# Fitting a minibinder to a DUF2288 protein

The target was a DUF2288 domain-containing protein from Gammaproteobacteria, possibly represented here by a single domain.

Target sequence: MTIDNDDTLSIHDKINRETARIPWAELATHFAAGHLITVSSELDLIDVAQALAKDNTAHFQAWIGSGQVMSTSDSQAIEWQADNKELWAVVIKPWILVQPVK

The site combined a helical face carrying target F60, Q61 and I64 with strands carrying I37 and W95. D55 and T57 bordered one end, and F31 and D74 the other. The binder, a 70-residue minibinder, met this surface with two helices and the loop between them.

Starting binder sequence: NEEEKAYIEYLKEKVKEAMKKALKKPGVSAKTLLEMLSIEQKLESGNLNMKELEELDEILDEIIKYIESQ

A model of the two together, with the target as the first chain:
Amino acid sequence: MTIDNDDTLSIHDKINRETARIPWAELATHFAAGHLITVSSELDLIDVAQALAKDNTAHFQAWIGSGQVMSTSDSQAIEWQADNKELWAVVIKPWILVQPVK
Amino acid sequence: NEEEKAYIEYLKEKVKEAMKKALKKPGVSAKTLLEMLSIEQKLESGNLNMKELEELDEILDEIIKYIESQ
């Protein structure tokens, strides 16, 4: 009897495994494509990614309305490019949710 | 050029108004909200030609119809 632990992983655990620490240089083309979403340091990046994967409308309406989730801006991109800033990144296709590493 | 710059500003306002409406309608999906953020990001970059701007306008029209139906 084979037990497939990957099939029993929660969405939260799968997202957590796929979260990566990525320098800006590797994200720049995705920003250019319009796929980068900034998540406030006040929020848990994995929780936001999970809510997106589940299409949790209420949370996203609140987060966008309060500015805690926003499109990554040109000014952020310029700042992060200058330092090749490291960001926590989670892919929920076609978007990449990013949060600056402290 | 000036024509493209004016169209970009028009589309920026259009997506702003669409987002404002969407945030008041609980039936609008999170993925649709993020699609509008993606459009906003592309418009901010300023690297779009007229054909690409027209394509975004068509997509935004479809999103607005969806929002209004909710």

Every structure and binding effect described here was inferred by computation rather than observed. Each mutant was built on the running best, initially the starting design, and compared with it.

## Helix 2 and its approach

The first mutant combined A to I at position 30 with E to Q at position 44, both in binder helix 2. A30 had touched target D55 and F60, with a backbone hydrogen bond to D55, while E44 had grazed target D74. The ranking was essentially unchanged, so neither mutation was kept. I30 reached target L52, N56 and T57 as well, and Q44 hydrogen-bonded to the backbone of D74. However, binder V28 lost its bond to target T57 and binder L33 left F60, which may have cancelled the gains.

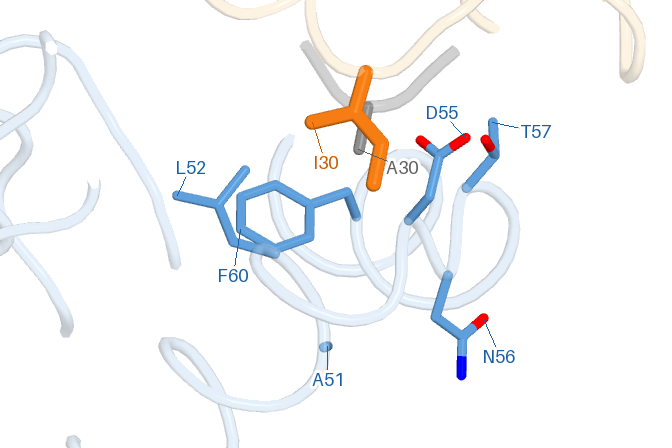
A to I at binder position 30, with the old side chain gray, the new one orange, and target residues including L52, D55 and F60 blue. Here and below, any dashes link polar atoms that lie close in one sampled model; the discussion ignores those that don't recur across predictions.

Next came L to Y at positions 33 and 37. Binder L33 had rested on target F60, Q61 and I64, and binder L37 on target I64 and M70. This mutant underperformed badly in silico, and no reliable bound arrangement emerged. Two bulky rings with polar tips may have been too much for a greasy surface already fitted by leucines.

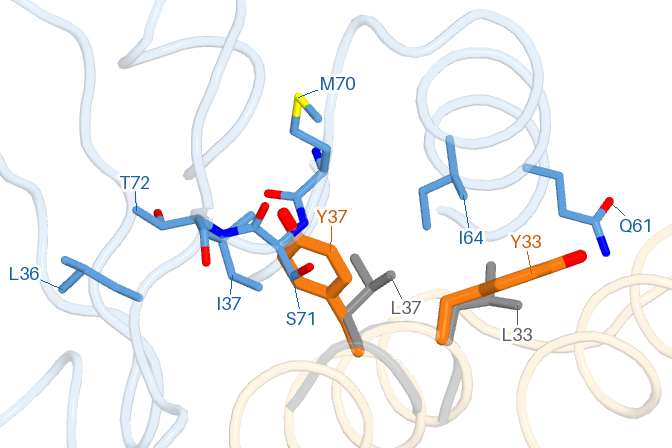
L to Y at binder positions 33 and 37, overlaid on the earlier pose near target I37, Q61, I64 and M70.

Another mutant paired A to S at position 30 with S to D at position 38. Binder A30 had sat against target D55 and F60, and binder S38 had hydrogen-bonded to the backbone of target G34. Predicted affinity decreased, and the binder's placement was uncertain. Serine adds polarity beside a phenyl ring, and charged aspartate normally cannot donate a hydrogen bond, so either could have contributed.

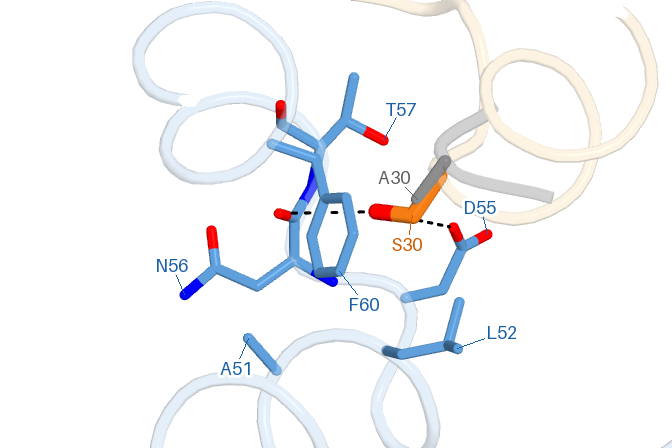
A to S at binder position 30, beside target L52, D55, T57 and F60.

L to I at position 23, in helix 1, came with V to M at position 28, in the loop. Binder L23 had lain against target Q61 and I64, while V28 had bonded to target T57 through its backbone. The pair ranked worse. M28 retained that bond, but I23 touched only I64, perhaps because isoleucine branches closer to the backbone and covers the target helix differently.

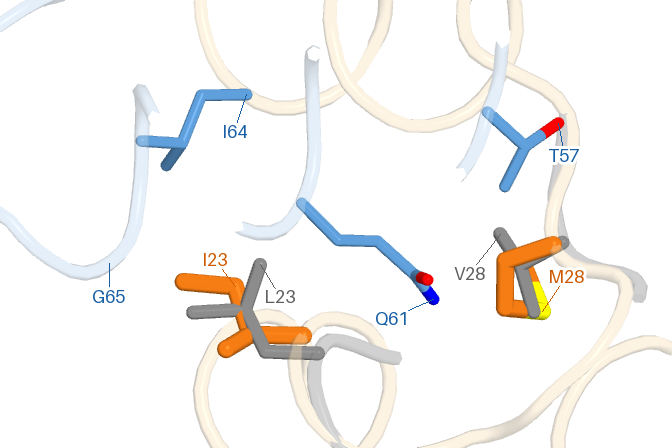
L to I at binder position 23 and V to M at position 28, near target T57, Q61 and I64.

## The pocket beside target W95

Binder L34 had nestled among target I37, L52, F60 and W95, whereas binder S45 had only skimmed target D74. The mutations were L to I at position 34 and S to V at position 45. Together they were expected to reduce affinity sharply, and the model could not place the binder convincingly. Isoleucine's early branch may have fitted the pocket poorly, though valine's role was not separated.

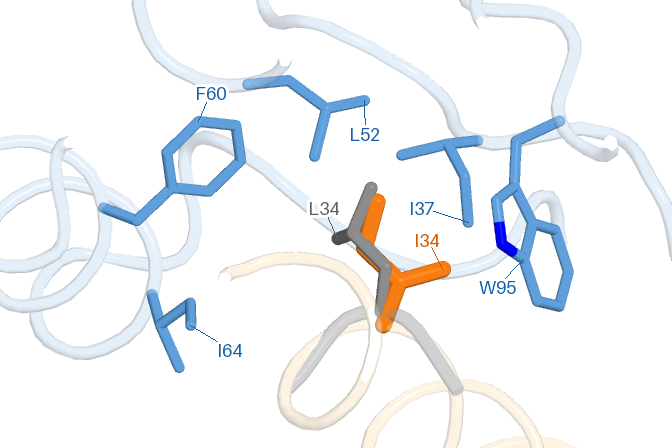
L to I at binder position 34, among target I37, L52, F60 and W95.

The following mutant carried L to M at position 34, the same pocket residue, and Q to A at position 41, where the glutamine had touched target F31 and S71. It came out far ahead in the prediction and became the running best. M34 kept leucine's four partners, and A41 settled against target G34. Flexible, unbranched methionine plausibly filled the pocket more comfortably, while alanine may have allowed a close approach, but the contacts did not show which mattered more.

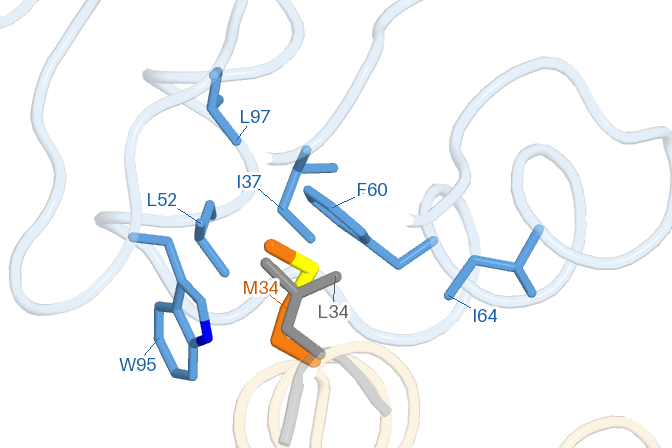
L to M at binder position 34, surrounded by target I37, L52, F60, W95 and L97.

On that background, A to S at position 30 was joined by M to F at position 34. Binder A30 had touched target D55 and F60, with backbone bonds to D55 and T57, and M34 had occupied the pocket. Predicted affinity fell steeply. S30 added hydrogen bonds to D55 and T57 but left F60, while F34 reached target L97. Meanwhile, binder K31, L33 and L37 lost contacts with target D55, Q61 and M70, respectively. The rigid ring may have nudged the helix out of place, and the new bonds evidently did not compensate.

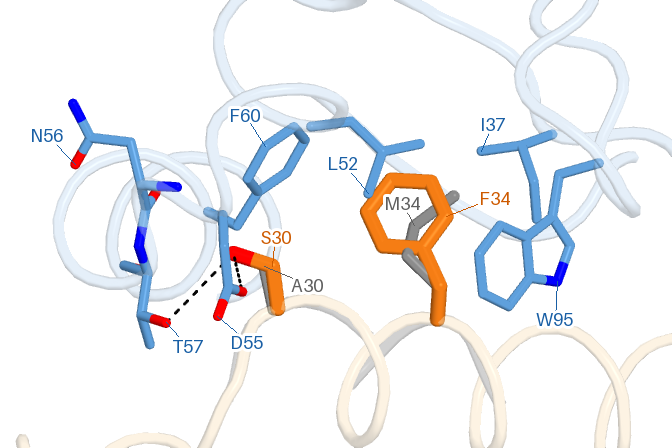
A to S at binder position 30 and M to F at position 34, with target L52, D55, T57, F60 and W95.

## The turn facing target D55 and T57

S to R at position 29 accompanied A to N at position 30. Binder S29, in the loop, had brushed target D55 and T57, and A30 had been tucked against D55 and F60. The mutant ranked much worse and had no dependable docked structure. Although arginine could in principle pair with D55, it may have crowded the turn, and polar asparagine was probably a poor partner for F60.

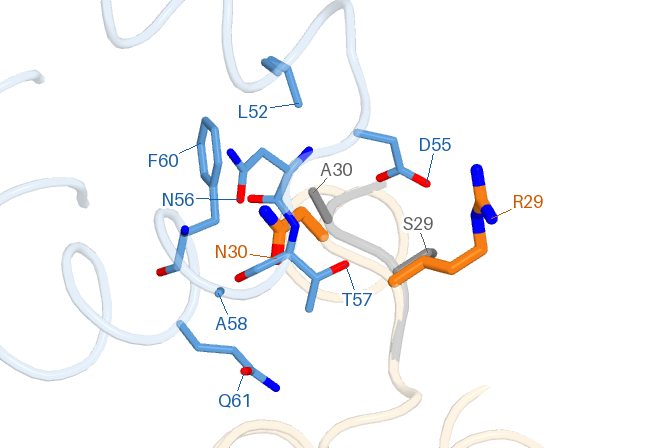
S to R at binder position 29 and A to N at position 30, overlaid on the earlier pose near target D55, T57 and F60.

The next pair was A to V at position 30, again facing target D55 and F60, and K to R at position 31. Binder K31 had leaned on target W95 and made a backbone bond to D55. This mutant outperformed the running best in silico and replaced it. V30 touched target L52, D55, N56, T57 and F60 and kept a backbone bond to D55. R31 stayed on W95 without its D55 bond, and binder L33 left target Q61. Valine may have filled the niche with less disturbance than isoleucine, while arginine's flat, charged tip can sit well on tryptophan.

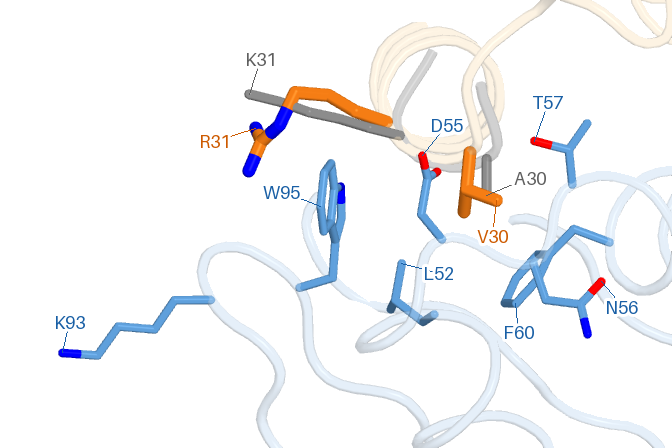
A to V at binder position 30 and K to R at position 31, near target L52, D55, F60 and W95.

Within the binder's loop, P to I at position 26 was combined with V to F at position 28. P26 had made glancing contact with target T57 and Q61, and V28 a backbone bond to T57. The design came out far behind in the prediction. I26 found no consistent partner, and F28 merely preserved the bond. The contacts explained little, although removing proline could have loosened the loop.

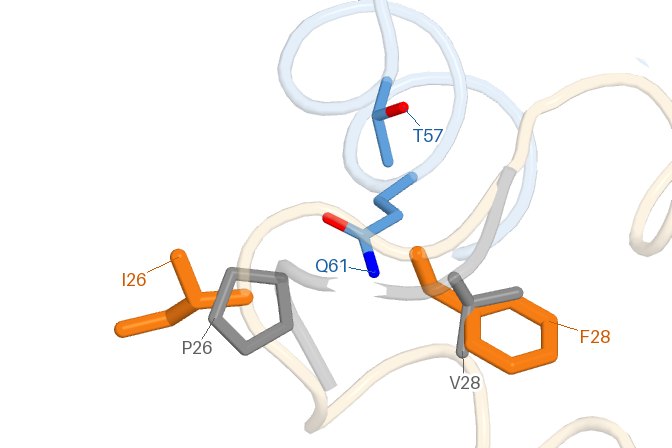
P to I at binder position 26 and V to F at position 28, beside target T57 and Q61.

## The edge near target F31 and D74

A to Q at position 41 restored the original residue, alongside E to I at position 44. Binder A41 had touched target G34, and E44 had sat near the similarly charged target D74. Predicted affinity held roughly level, and the running best stayed. Q41 contacted target F31, G34 and L36 and hydrogen-bonded to the backbones of H35, L36 and T72. I44 rested on D74, and binder E40 gained a bond to target S71. Polar groups must give up water to form such bonds, which may explain why they brought no clear gain.

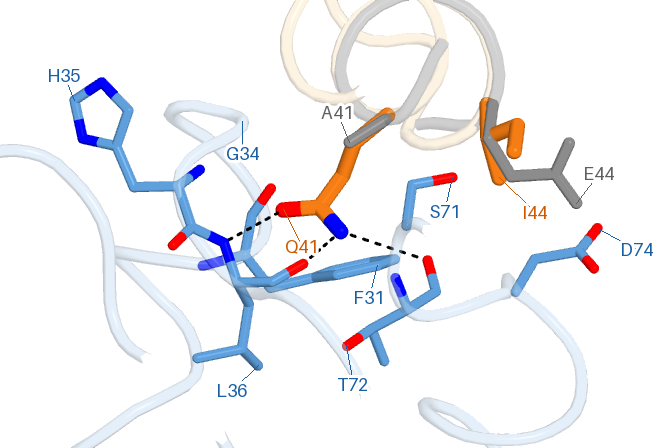
A to Q at binder position 41 and E to I at position 44, with target F31, G34, H35, L36, T72 and D74.

Then came L to Q at position 37 and A to L at position 41. Binder L37 had bridged target I37 and I64, with A41 against target G34. This combination was expected to reduce affinity greatly, and its binding geometry was unresolved. Glutamine probably put a polar group between two greasy side chains, while leucine could offer none of the hydrogen bonds that Q41 had made.

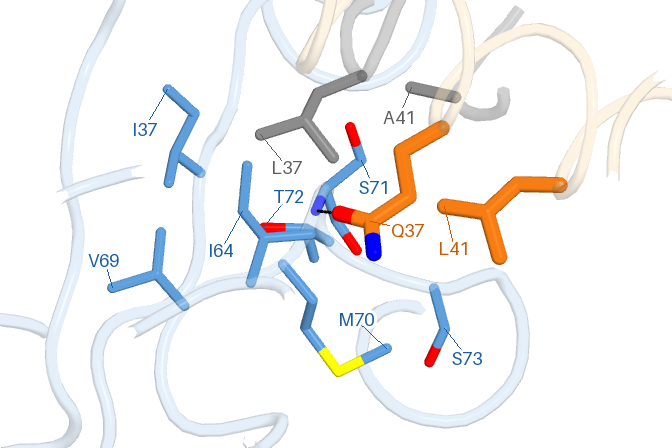
L to Q at binder position 37 and A to L at position 41, near target I37, I64, M70 and S71.

Farther along helix 2, the mutations were E to M at position 44 and S to I at position 45. Binder E44 had faced the negative charge of target D74, and S45 had lacked a lasting partner. Predicted affinity increased, making this the running best. M44 only grazed D74, but I45 lay against target F31 and A32. Since earlier mutants removing the charge at 44 had ranked level, the new hydrophobic contact was the likelier contributor, though it was not tested alone.

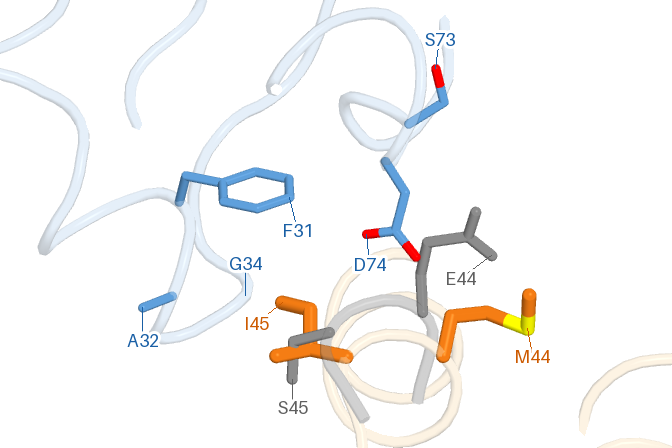
E to M at binder position 44 and S to I at position 45, beside target F31, A32 and D74.

Another mutant joined L to A at position 23 with I to D at position 45. Binder L23 had covered target Q61 and I64, and I45 had covered target F31 and A32. It ranked far worse. A23 no longer held onto the target, and D45 brought a negative charge near target D74. Binder L33 regained target Q61, but that apparently could not offset the loss of hydrophobic contacts at both ends plus the likely repulsion.

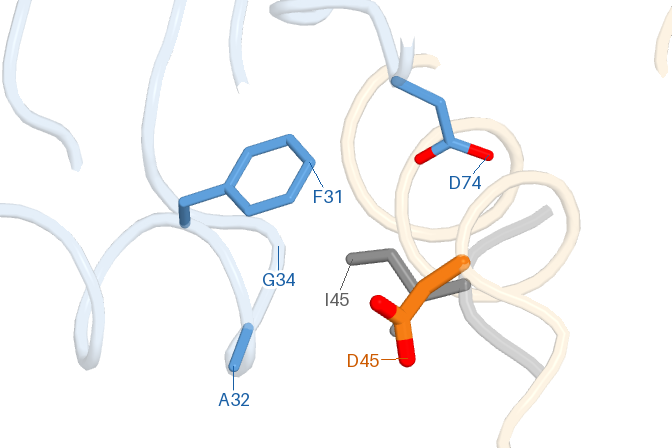
I to D at binder position 45, near target F31, A32 and D74.

## Helix 1 and the length of helix 2

In helix 1, K to E at position 21 was paired with L to Y at position 23. Binder K21 had no regular target contact, while L23 had rested on target Q61 and I64. The mutant underperformed heavily in silico. E21 remained unengaged, and Y23 touched only Q61. Binder M19, L33 and L37 also lost target I64, F60 and I37, respectively, suggesting that the larger ring disturbed the seating of both helices.

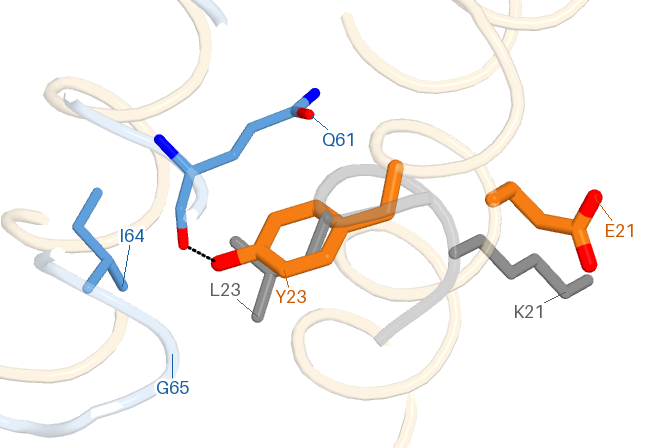
K to E at binder position 21 and L to Y at position 23, with target Q61, I64 and G65.

R to K at position 31 and I to S at position 45 returned two residues to their starting identities. Binder R31 had leaned on target W95, and I45 on target F31 and A32. The reversal came out behind in the prediction. K31 still reached W95, whereas S45 lost its hold. That pointed toward the missing isoleucine, although lysine may also have been a weaker partner for the ring.

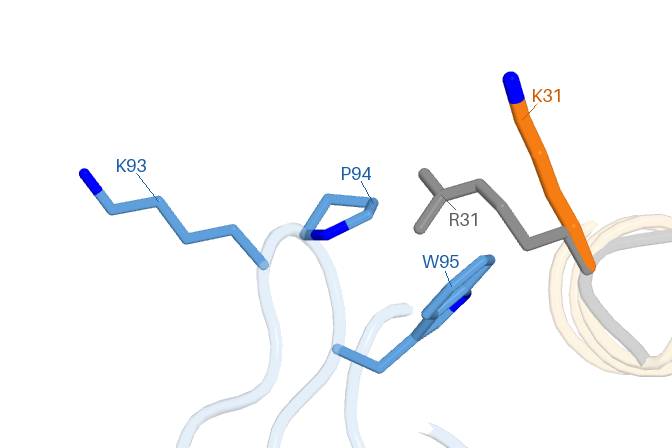
R to K at binder position 31, beside target K93, P94 and W95.

S to R at position 29 reappeared with L to Y at position 37. Binder S29 had lightly touched target D55 and T57, and L37 had contacted target I37 and I64. Predicted affinity dropped substantially. R29 lay against D55, while Y37 extended to target V69, M70 and S71 and hydrogen-bonded to the V69 backbone. Binder L33, however, lost target F60. The added bulk may have traded central packing for less useful peripheral contacts.

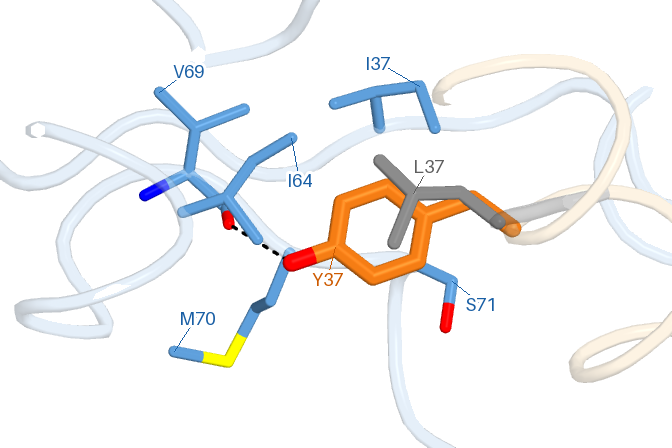
L to Y at binder position 37, among target I37, I64, V69, M70 and S71.

A to D at position 22 was tried with E to Q at position 35. Binder A22 had made a backbone bond to target Q61, and E35 had just reached target W95. The result ranked much worse. Both contacts persisted, and binder L33 picked up target Q61, but binder M19 lost target I64. These shifts seemed small for such a drop, although aspartate's poor helix-forming tendency may have unsettled helix 1.

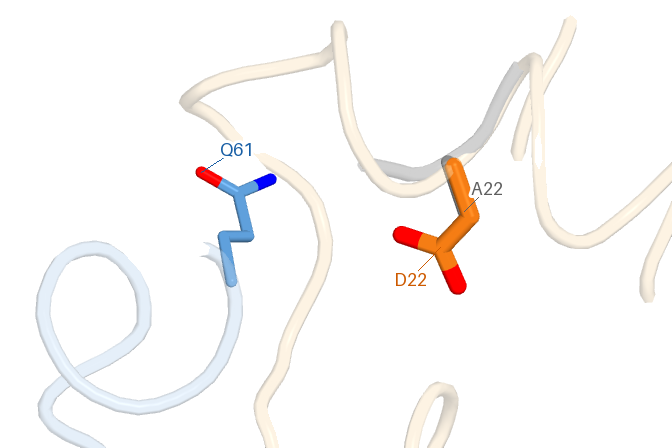
A to D at binder position 22, next to target Q61.

## The assembled interface

The overall best carried A to V at position 30, K to R at 31, L to M at 34, Q to A at 41, E to M at 44 and S to I at 45. It ranked far better than the start, with a confidently predicted interface.

Final binder sequence: NEEEKAYIEYLKEKVKEAMKKALKKPGVSVRTLMEMLSIEAKLMIGNLNMKELEELDEILDEIIKYIESQ

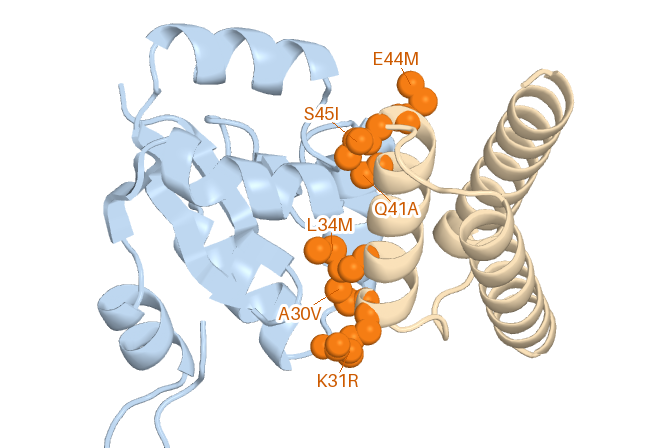
The final complex, with the target pale blue, the binder pale orange and side chains differing from the start shown as orange spheres.

Because mutations came in pairs, preferences at single positions remain inferences. The predictions favored a hydrophobic core of closely matched shapes: flexible methionine at binder position 34 among target I37, L52, F60 and W95, leucines at 23, 33 and 37 around target I64, and a compact valine at 30 against target L52 and F60.

At the edges, they favored arginine at binder position 31 on target W95 and isoleucine at 45 on target F31 and A32. Position 41 tolerated alanine or glutamine, and 44 accepted several side chains. Binder A22, K25, V28 and V30 supplied backbone bonds to target Q61, T57 and D55, while binder S38 bonded to target G34 and W95.

The predictions disfavored designs with aromatic rings at binder positions 23, 33, 34 or 37, isoleucine at 23 or 34, polar residues at 30 or 37, aspartate at 22, 38 or 45, or bulkier loop residues. Above all, they favored preserving the fit of the hydrophobic core over collecting extra contacts.